# Editing a minibinder against SecB

The binder covered the exposed edge of a β-sheet and a neighbouring, partly hydrophobic helical surface on SecB, a protein-export chaperone from Alphaproteobacteria. The third strand of this 79-residue design paired with the sheet edge, while its first two strands lay against a target helix. All structures and binding effects here were computed rather than measured, and are best taken as plausible guesses.

Target sequence: MADDTTPDFTPETLTNGEDNSPAIGLISQYVKDLSFENPNAPAVYQWQSAPQMDVQFNIGAEGVGENLFEVTLKIDVTAKNDEGTGFVVELKYAGLFGVRNIPEDQLQPFFLAEAPRILFPFARRVVADAVRDGGFPPFLLEPIDFHGLFQQQLQAQQGDGQTMAAPAGEA

Starting binder: GRIKVLFRQLSPNIFMIVFFFEDDGRRSMDLYILNILDEEDREELKEIGEALIASDDDDSEEAMEAFEEFLRRRRNRNQ

Modelled complex:
Amino acid sequence: MADDTTPDFTPETLTNGEDNSPAIGLISQYVKDLSFENPNAPAVYQWQSAPQMDVQFNIGAEGVGENLFEVTLKIDVTAKNDEGTGFVVELKYAGLFGVRNIPEDQLQPFFLAEAPRILFPFARRVVADAVRDGGFPPFLLEPIDFHGLFQQQLQAQQGDGQTMAAPAGEA
Amino acid sequence: GRIKVLFRQLSPNIFMIVFFFEDDGRRSMDLYILNILDEEDREELKEIGEALIASDDDDSEEAMEAFEEFLRRRRNRNQ
């Protein structure tokens, strides 16, 4: 099934002259940097202890032209146990977004919540593929509720000193 | 800059810490998902997490330093 009536950010939509409707859309997405280290191969495949997995994300946005923003998801995964380092993955995964007539207060939720929500499934696949190609069991990053985290941050800000710490079992 | 912190225990051994930064009009987010198997380390991280979310601006530097030192010790222990 082919359907090419999907709206996009082509010059055709810009030639209207009267189109002031707010719009934001993904123009492209790409790996900016990917590294995988397997420093103890092949001995690592005989190790007995289960690894501890630590994940760090950094999410930021940068203006790269008129009404153009690059949102980068930096993902660092380290697998270690008492025998040593299993693997290390470092990924910078990005999306280029075009923006038209979006108020500043709406850009923040988009850059810190919606853009990561869009990009994360692709970035998690890149990480999973790297780990699998390293000879390790499947590793897929757990889903993250970026919108929920952003909303909790807003409630903490409005609450003035109130914590947003969740009880055990809340997601 | 301003920092807001969320601290959540996702399971008995897994913790999520989220930092939201705002500095000079720019905004970013750092998120940590840590799998802590040692009971003493879990209790230490819970104390650090409580300090992070209770902190005002001055106390937040001390809590942040404690968190960074916790991460550093964790990294060095596995070497």

Each variant was made from, and compared with, the best design so far, called the reference. Edited residues always belong to the binder.

1. Tyrosines in place of Leu6 and Leu37 greatly reduced predicted binding. Leu6 had rested against target Leu149 and Gln152, and Leu37 against target Gln52. The variant could not be placed reliably, so either ring may have been too bulky.

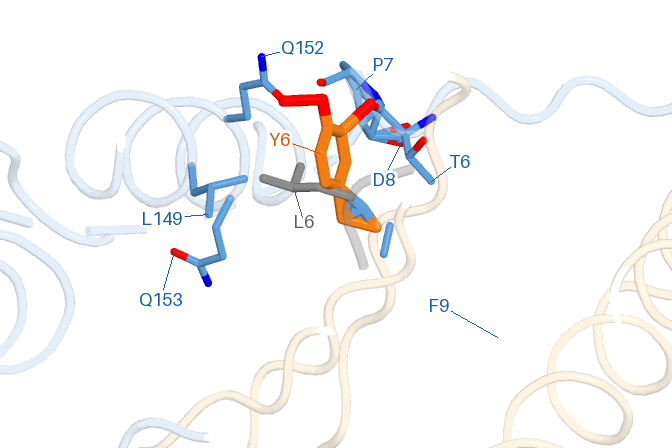
Tyrosine (orange) in place of Leu6 (gray), with target residues including Leu149, Gln152 and Gln153 in blue. These views use one predicted model apiece and draw its polar contacts as dashes; the discussion ignores those that don't recur across predictions.

2. Isoleucine in place of Arg8, with histidine in place of Arg74, gave a large predicted loss. The arginines' hydrogen bonds to target Gln152 and Gln52 disappeared, and the binder shifted. His74 hydrogen-bonded to target Asp54 but lacked the former salt bridge. Either edit could have been responsible.

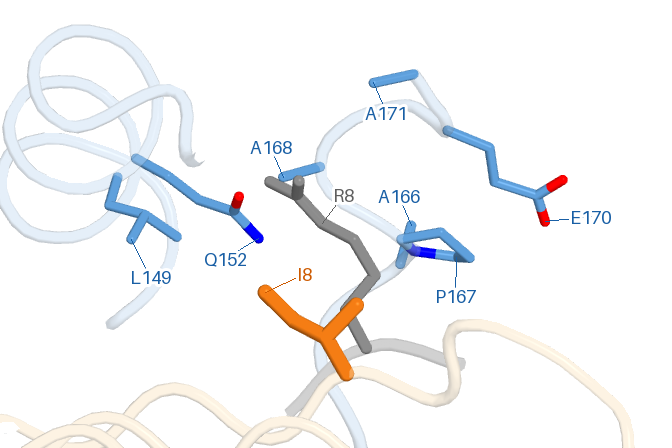
Isoleucine in place of Arg8, with target Leu149, Gln152 and Pro167.

3. Asparagine in place of Ser28 and lysine in place of Leu37 were disfavored by the calculation. Position 28 still only grazed the target, and Lys37 kept the contact with target Gln52. The contacts did not explain the loss.

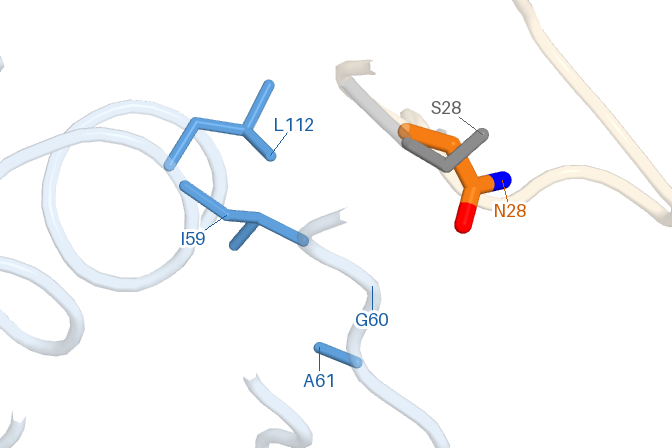
Asparagine in place of Ser28, with target Ile59, Gly60, Ala61 and Leu112.

4. With leucine in place of Phe20 and phenylalanine in place of Leu31, predicted affinity fell sharply. Phe20 had covered target Leu149, Phe150 and Gln153, a helix that leucine hardly reached. Phe31 traded target Ile144 for Ile59 and Phe146, the binder moved, and its Leu6 and Val18 lost target Leu149. Bulk at one position apparently could not replace bulk at the other.

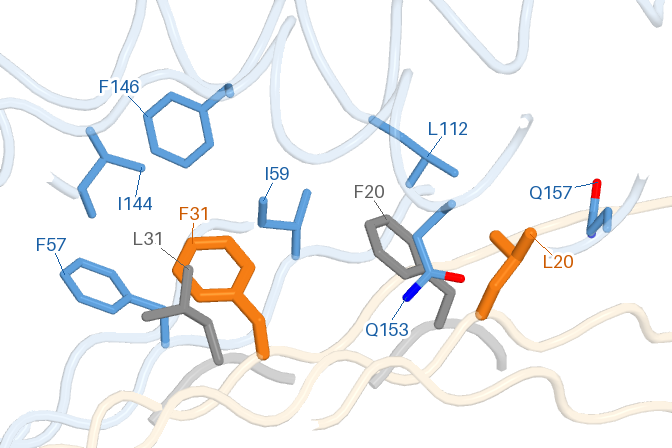
Leucine in place of Phe20 and phenylalanine in place of Leu31, with target Phe57, Ile59, Phe146 and Gln153.

5. Glutamine in place of Asp30 improved predicted binding and became part of the reference. A hydrogen bond to target Asn58 gave way to packing against it, and binder Met29 gained contact with target Leu112. Removing a negative charge may have suited this acidic target.

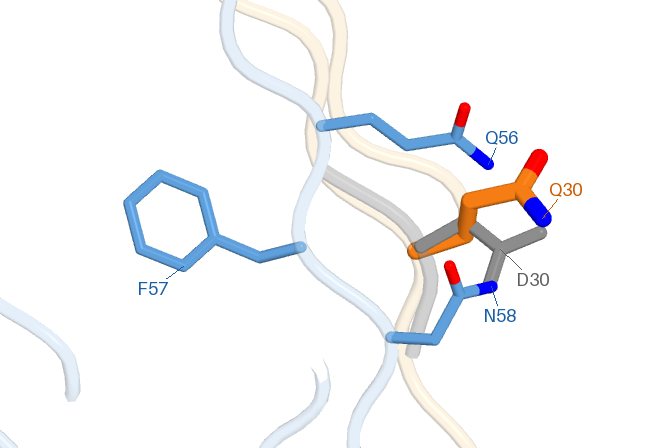
Glutamine in place of Asp30, with target Gln56, Phe57 and Asn58.

6. Alanine in place of Arg2, with tyrosine in place of Leu31, was predicted to diminish binding greatly. Position 2 made no lasting contact either way. Tyr31 reached target Leu149, while binder Val18 and Phe20 lost it, suggesting that the ring crowded out its neighbours.

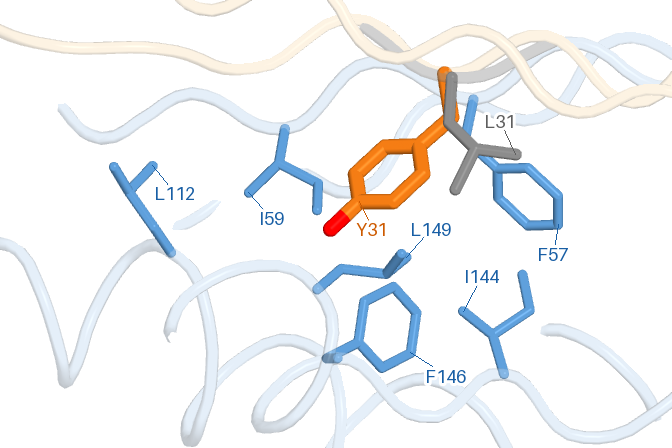
Tyrosine in place of Leu31, with target Phe57, Ile59, Phe146 and Leu149.

7. Phenylalanine in place of Leu6 and tyrosine in place of Phe20 brought a large predicted loss. Both original residues had touched target Leu149, where there may have been little room for larger ones. No dependable bound arrangement emerged to check this.

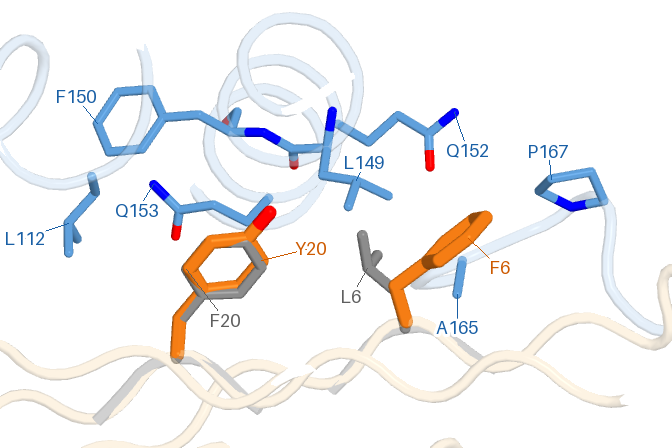
Phenylalanine in place of Leu6 and tyrosine in place of Phe20, overlaid on the reference pose with target Leu149, Phe150 and Gln153.

8. Asparagine in place of Gln30 left predicted binding essentially unchanged, and glutamine stayed. Asparagine kept the packing against target Asn58 and added a hydrogen bond. Since both neutral amides fared alike, charge probably mattered more here than length.

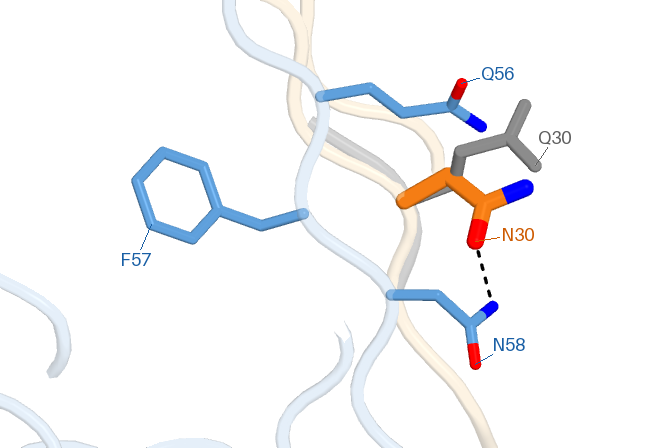
Asparagine in place of Gln30, with target Gln56, Phe57 and Asn58.

9. Glutamine in place of Leu31 was strongly disfavored by the calculation. Leucine had nestled against target Phe57 and Ile144, whereas the variant's placement was uncertain. Burying a polar amide among those hydrophobic side chains was probably costly.

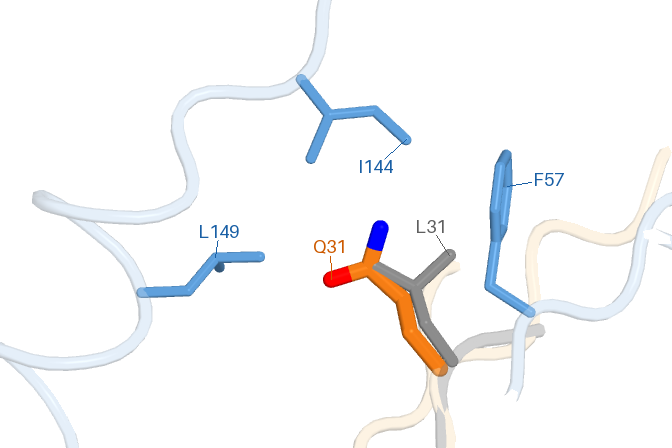
Glutamine in place of Leu31, overlaid on the reference pose with target Phe57, Ile144 and Leu149.

10. With tyrosine in place of Arg2 and isoleucine in place of Arg8, predicted affinity fell steeply. Position 2 remained without a stable partner, position 8 lost its hydrogen bond to target Gln152, and binder Phe20 lost target Phe150. This second loss involving Arg8 suggested that its long polar reach mattered, although neither variant isolated it.

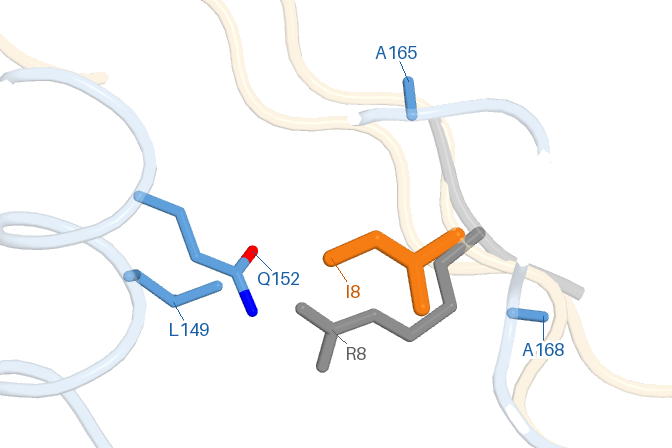
Isoleucine in place of Arg8, with target Gln152, Ala165 and Ala168.

11. Isoleucine in place of Leu34 greatly reduced predicted binding. Leucine had leaned on target Asp54, which isoleucine only brushed. The binder shifted, and its Asn78 lost target Lys80. Branching nearer the backbone may have spoiled the fit, though these small changes hardly explained so large a loss.

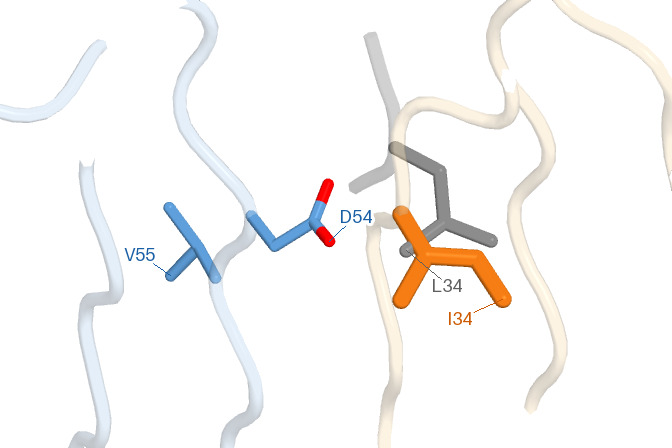
Isoleucine in place of Leu34, with target Asp54 and Val55.

12. Leucine in place of Phe20, with proline in place of Asn78, produced a predicted loss. Leu20 retained only target Gln153, and binder Leu6 lost target Leu149. Pro78 gave up contacts with target Lys80 and Thr85. New contacts elsewhere, including binder Val18 with target Gln153, apparently did not compensate.

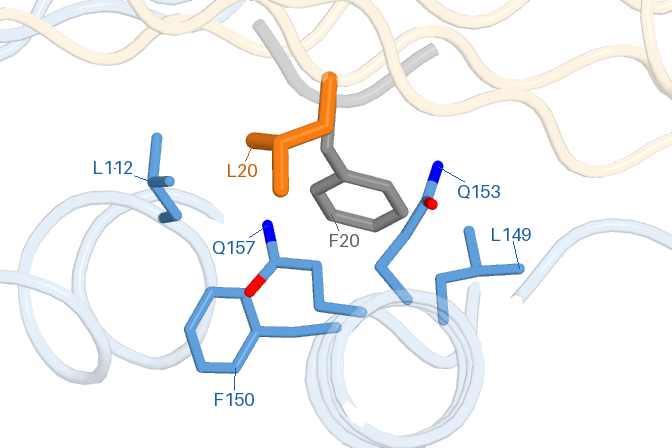
Leucine in place of Phe20, with target Leu149, Phe150 and Gln153.

13. Phenylalanine in place of Arg26 and proline in place of Arg27 were predicted to boost binding, and both were carried forward. Arg26 had lacked a steady partner, but the ring lay against target Ala61, Glu62, Gly63, Phe69 and Phe111. Pro27 kept target Gln108 and added Phe111 and Leu112. The pair seemed to cover a largely hydrophobic patch that the arginines had left unused.

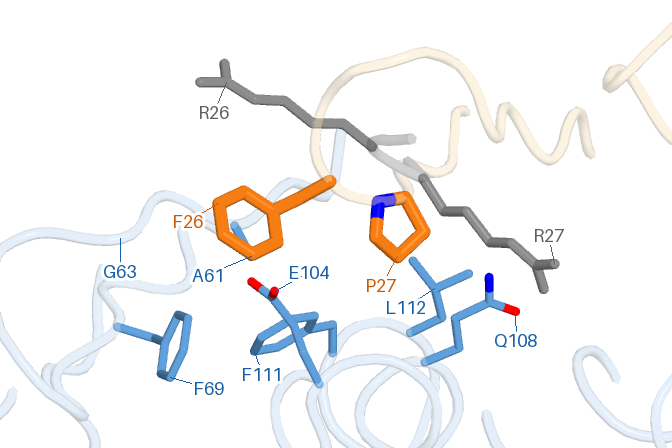
Phenylalanine in place of Arg26 and proline in place of Arg27, with target Phe69, Gln108, Phe111 and Leu112.

14. Leucine in place of Pro27 made no appreciable difference to predicted affinity, so proline remained. Leucine kept target Gln108 and Leu112, lost Phe111, and gained a backbone hydrogen bond to Gln108. The binder shifted, with gains and losses that perhaps cancelled.

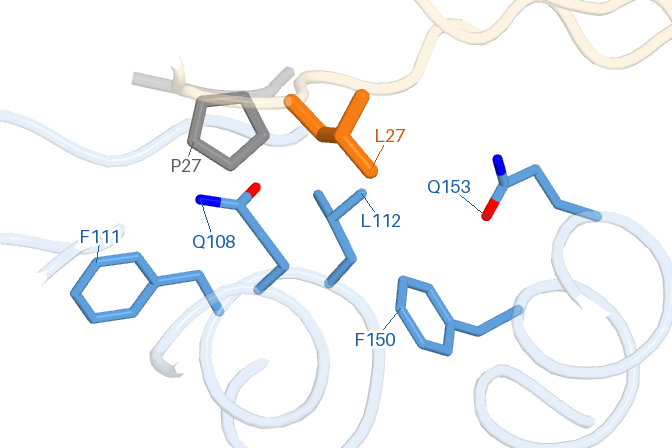
Leucine in place of Pro27, with target Gln108, Phe111 and Leu112.

15. With isoleucine in place of Leu31 and arginine in place of Leu37, predicted affinity rose, giving a new reference. Ile31 preserved the contacts with target Phe57 and Ile144 and added Phe146 and Leu149, plausibly a good fit for a hydrophobic, strand-favoring residue. Arg37 still touched target Gln52 and also hydrogen-bonded to the backbone of target Ala50 and Pro51. Either edit, or both, could have supplied the gain.

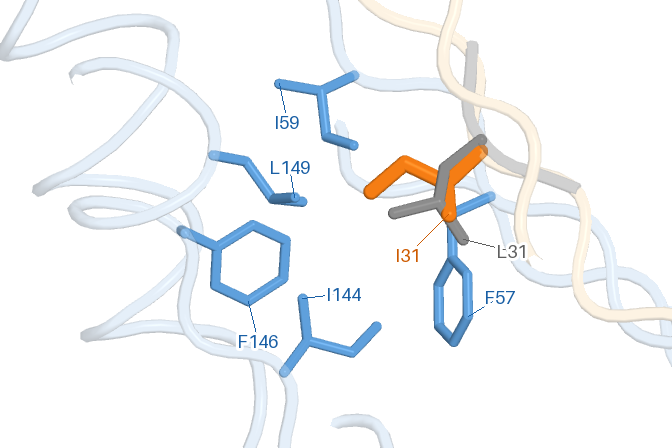
Isoleucine in place of Leu31, with target Phe57, Ile144, Phe146 and Leu149.

16. Arginine in place of Ile14 and glutamate in place of Asn35 left predicted binding about level, and neither was kept. Previously unengaged, position 14 formed a salt bridge with target Glu142. Glu35 kept the backbone bonds to target Met53 and Asp54 and added contacts with Gln52 and Met53. The cost of stripping water from charged groups may have offset these additions.

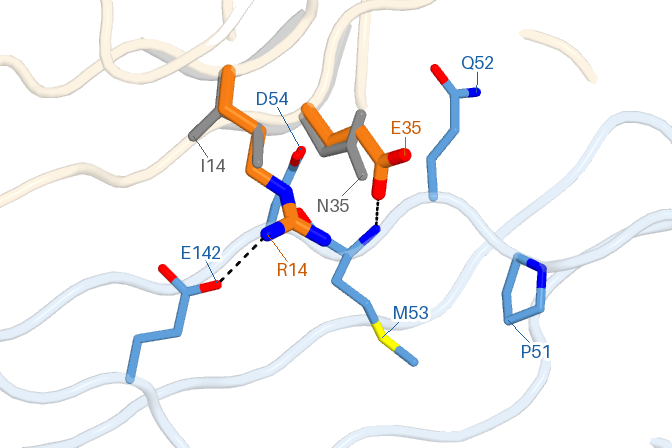
Arginine in place of Ile14 and glutamate in place of Asn35, with target Gln52, Met53, Asp54 and Glu142.

17. Phenylalanine in place of Ile31 caused a large predicted loss. The ring touched the same four target residues, but binder Val18 lost target Leu149, and binder Tyr32 lost its hydrogen bond to target Gln56. This single edit supported the idea that an aromatic ring here disturbed its neighbours.

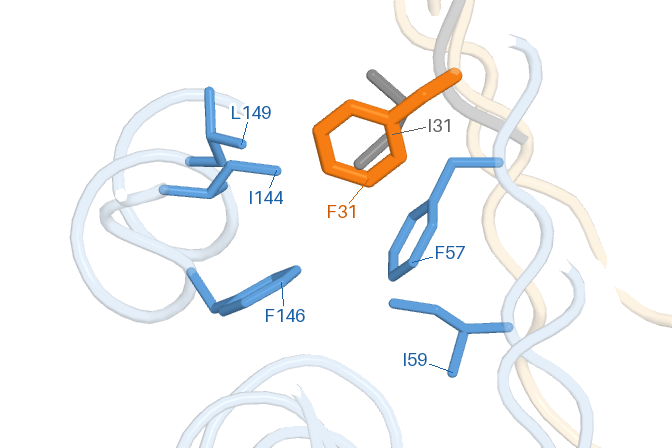
Phenylalanine in place of Ile31, with target Phe57, Ile144, Phe146 and Leu149.

The best design was variant 15, whose predicted binding was greatly improved over the start. It carried five edits: Phe26, Pro27, Gln30, Ile31 and Arg37.

Final binder: GRIKVLFRQLSPNIFMIVFFFEDDGFPSMQIYILNIRDEEDREELKEIGEALIASDDDDSEEAMEAFEEFLRRRRNRNQ

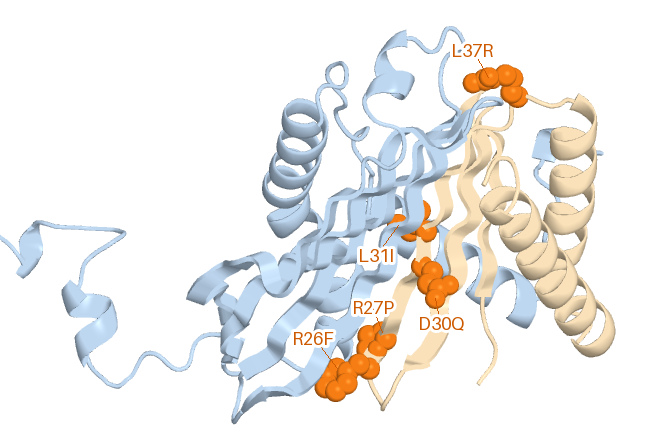
The final complex, with SecB in pale blue, the binder in pale orange and side chains that differ from the start as orange spheres.

The predictions favored a binder that extended SecB's sheet, with backbone hydrogen bonds from binder positions 29, 31, 33 and 35 to target Ile59, Phe57, Val55 and Met53. Along that strand they preferred a neutral amide at 30, a medium aliphatic side chain at 31 and leucine at 34. Phenylalanine at 26, with proline or leucine at 27, suited the patch around target Phe111, and arginine at 37 was favored alongside Ile31. Against the target helix bearing Leu149 and Gln152, the predictions favored keeping binder Leu6, Arg8 and Phe20, as they did binder Arg74 opposite target Asp54, though these four were changed only in paired edits.

The calculation disfavored aromatic rings or glutamine at 31, isoleucine at 34, and variants that shrank Phe20 or removed Arg8. Extra contacts did not ensure a predicted gain, especially when they came at the expense of existing packing around target Leu149.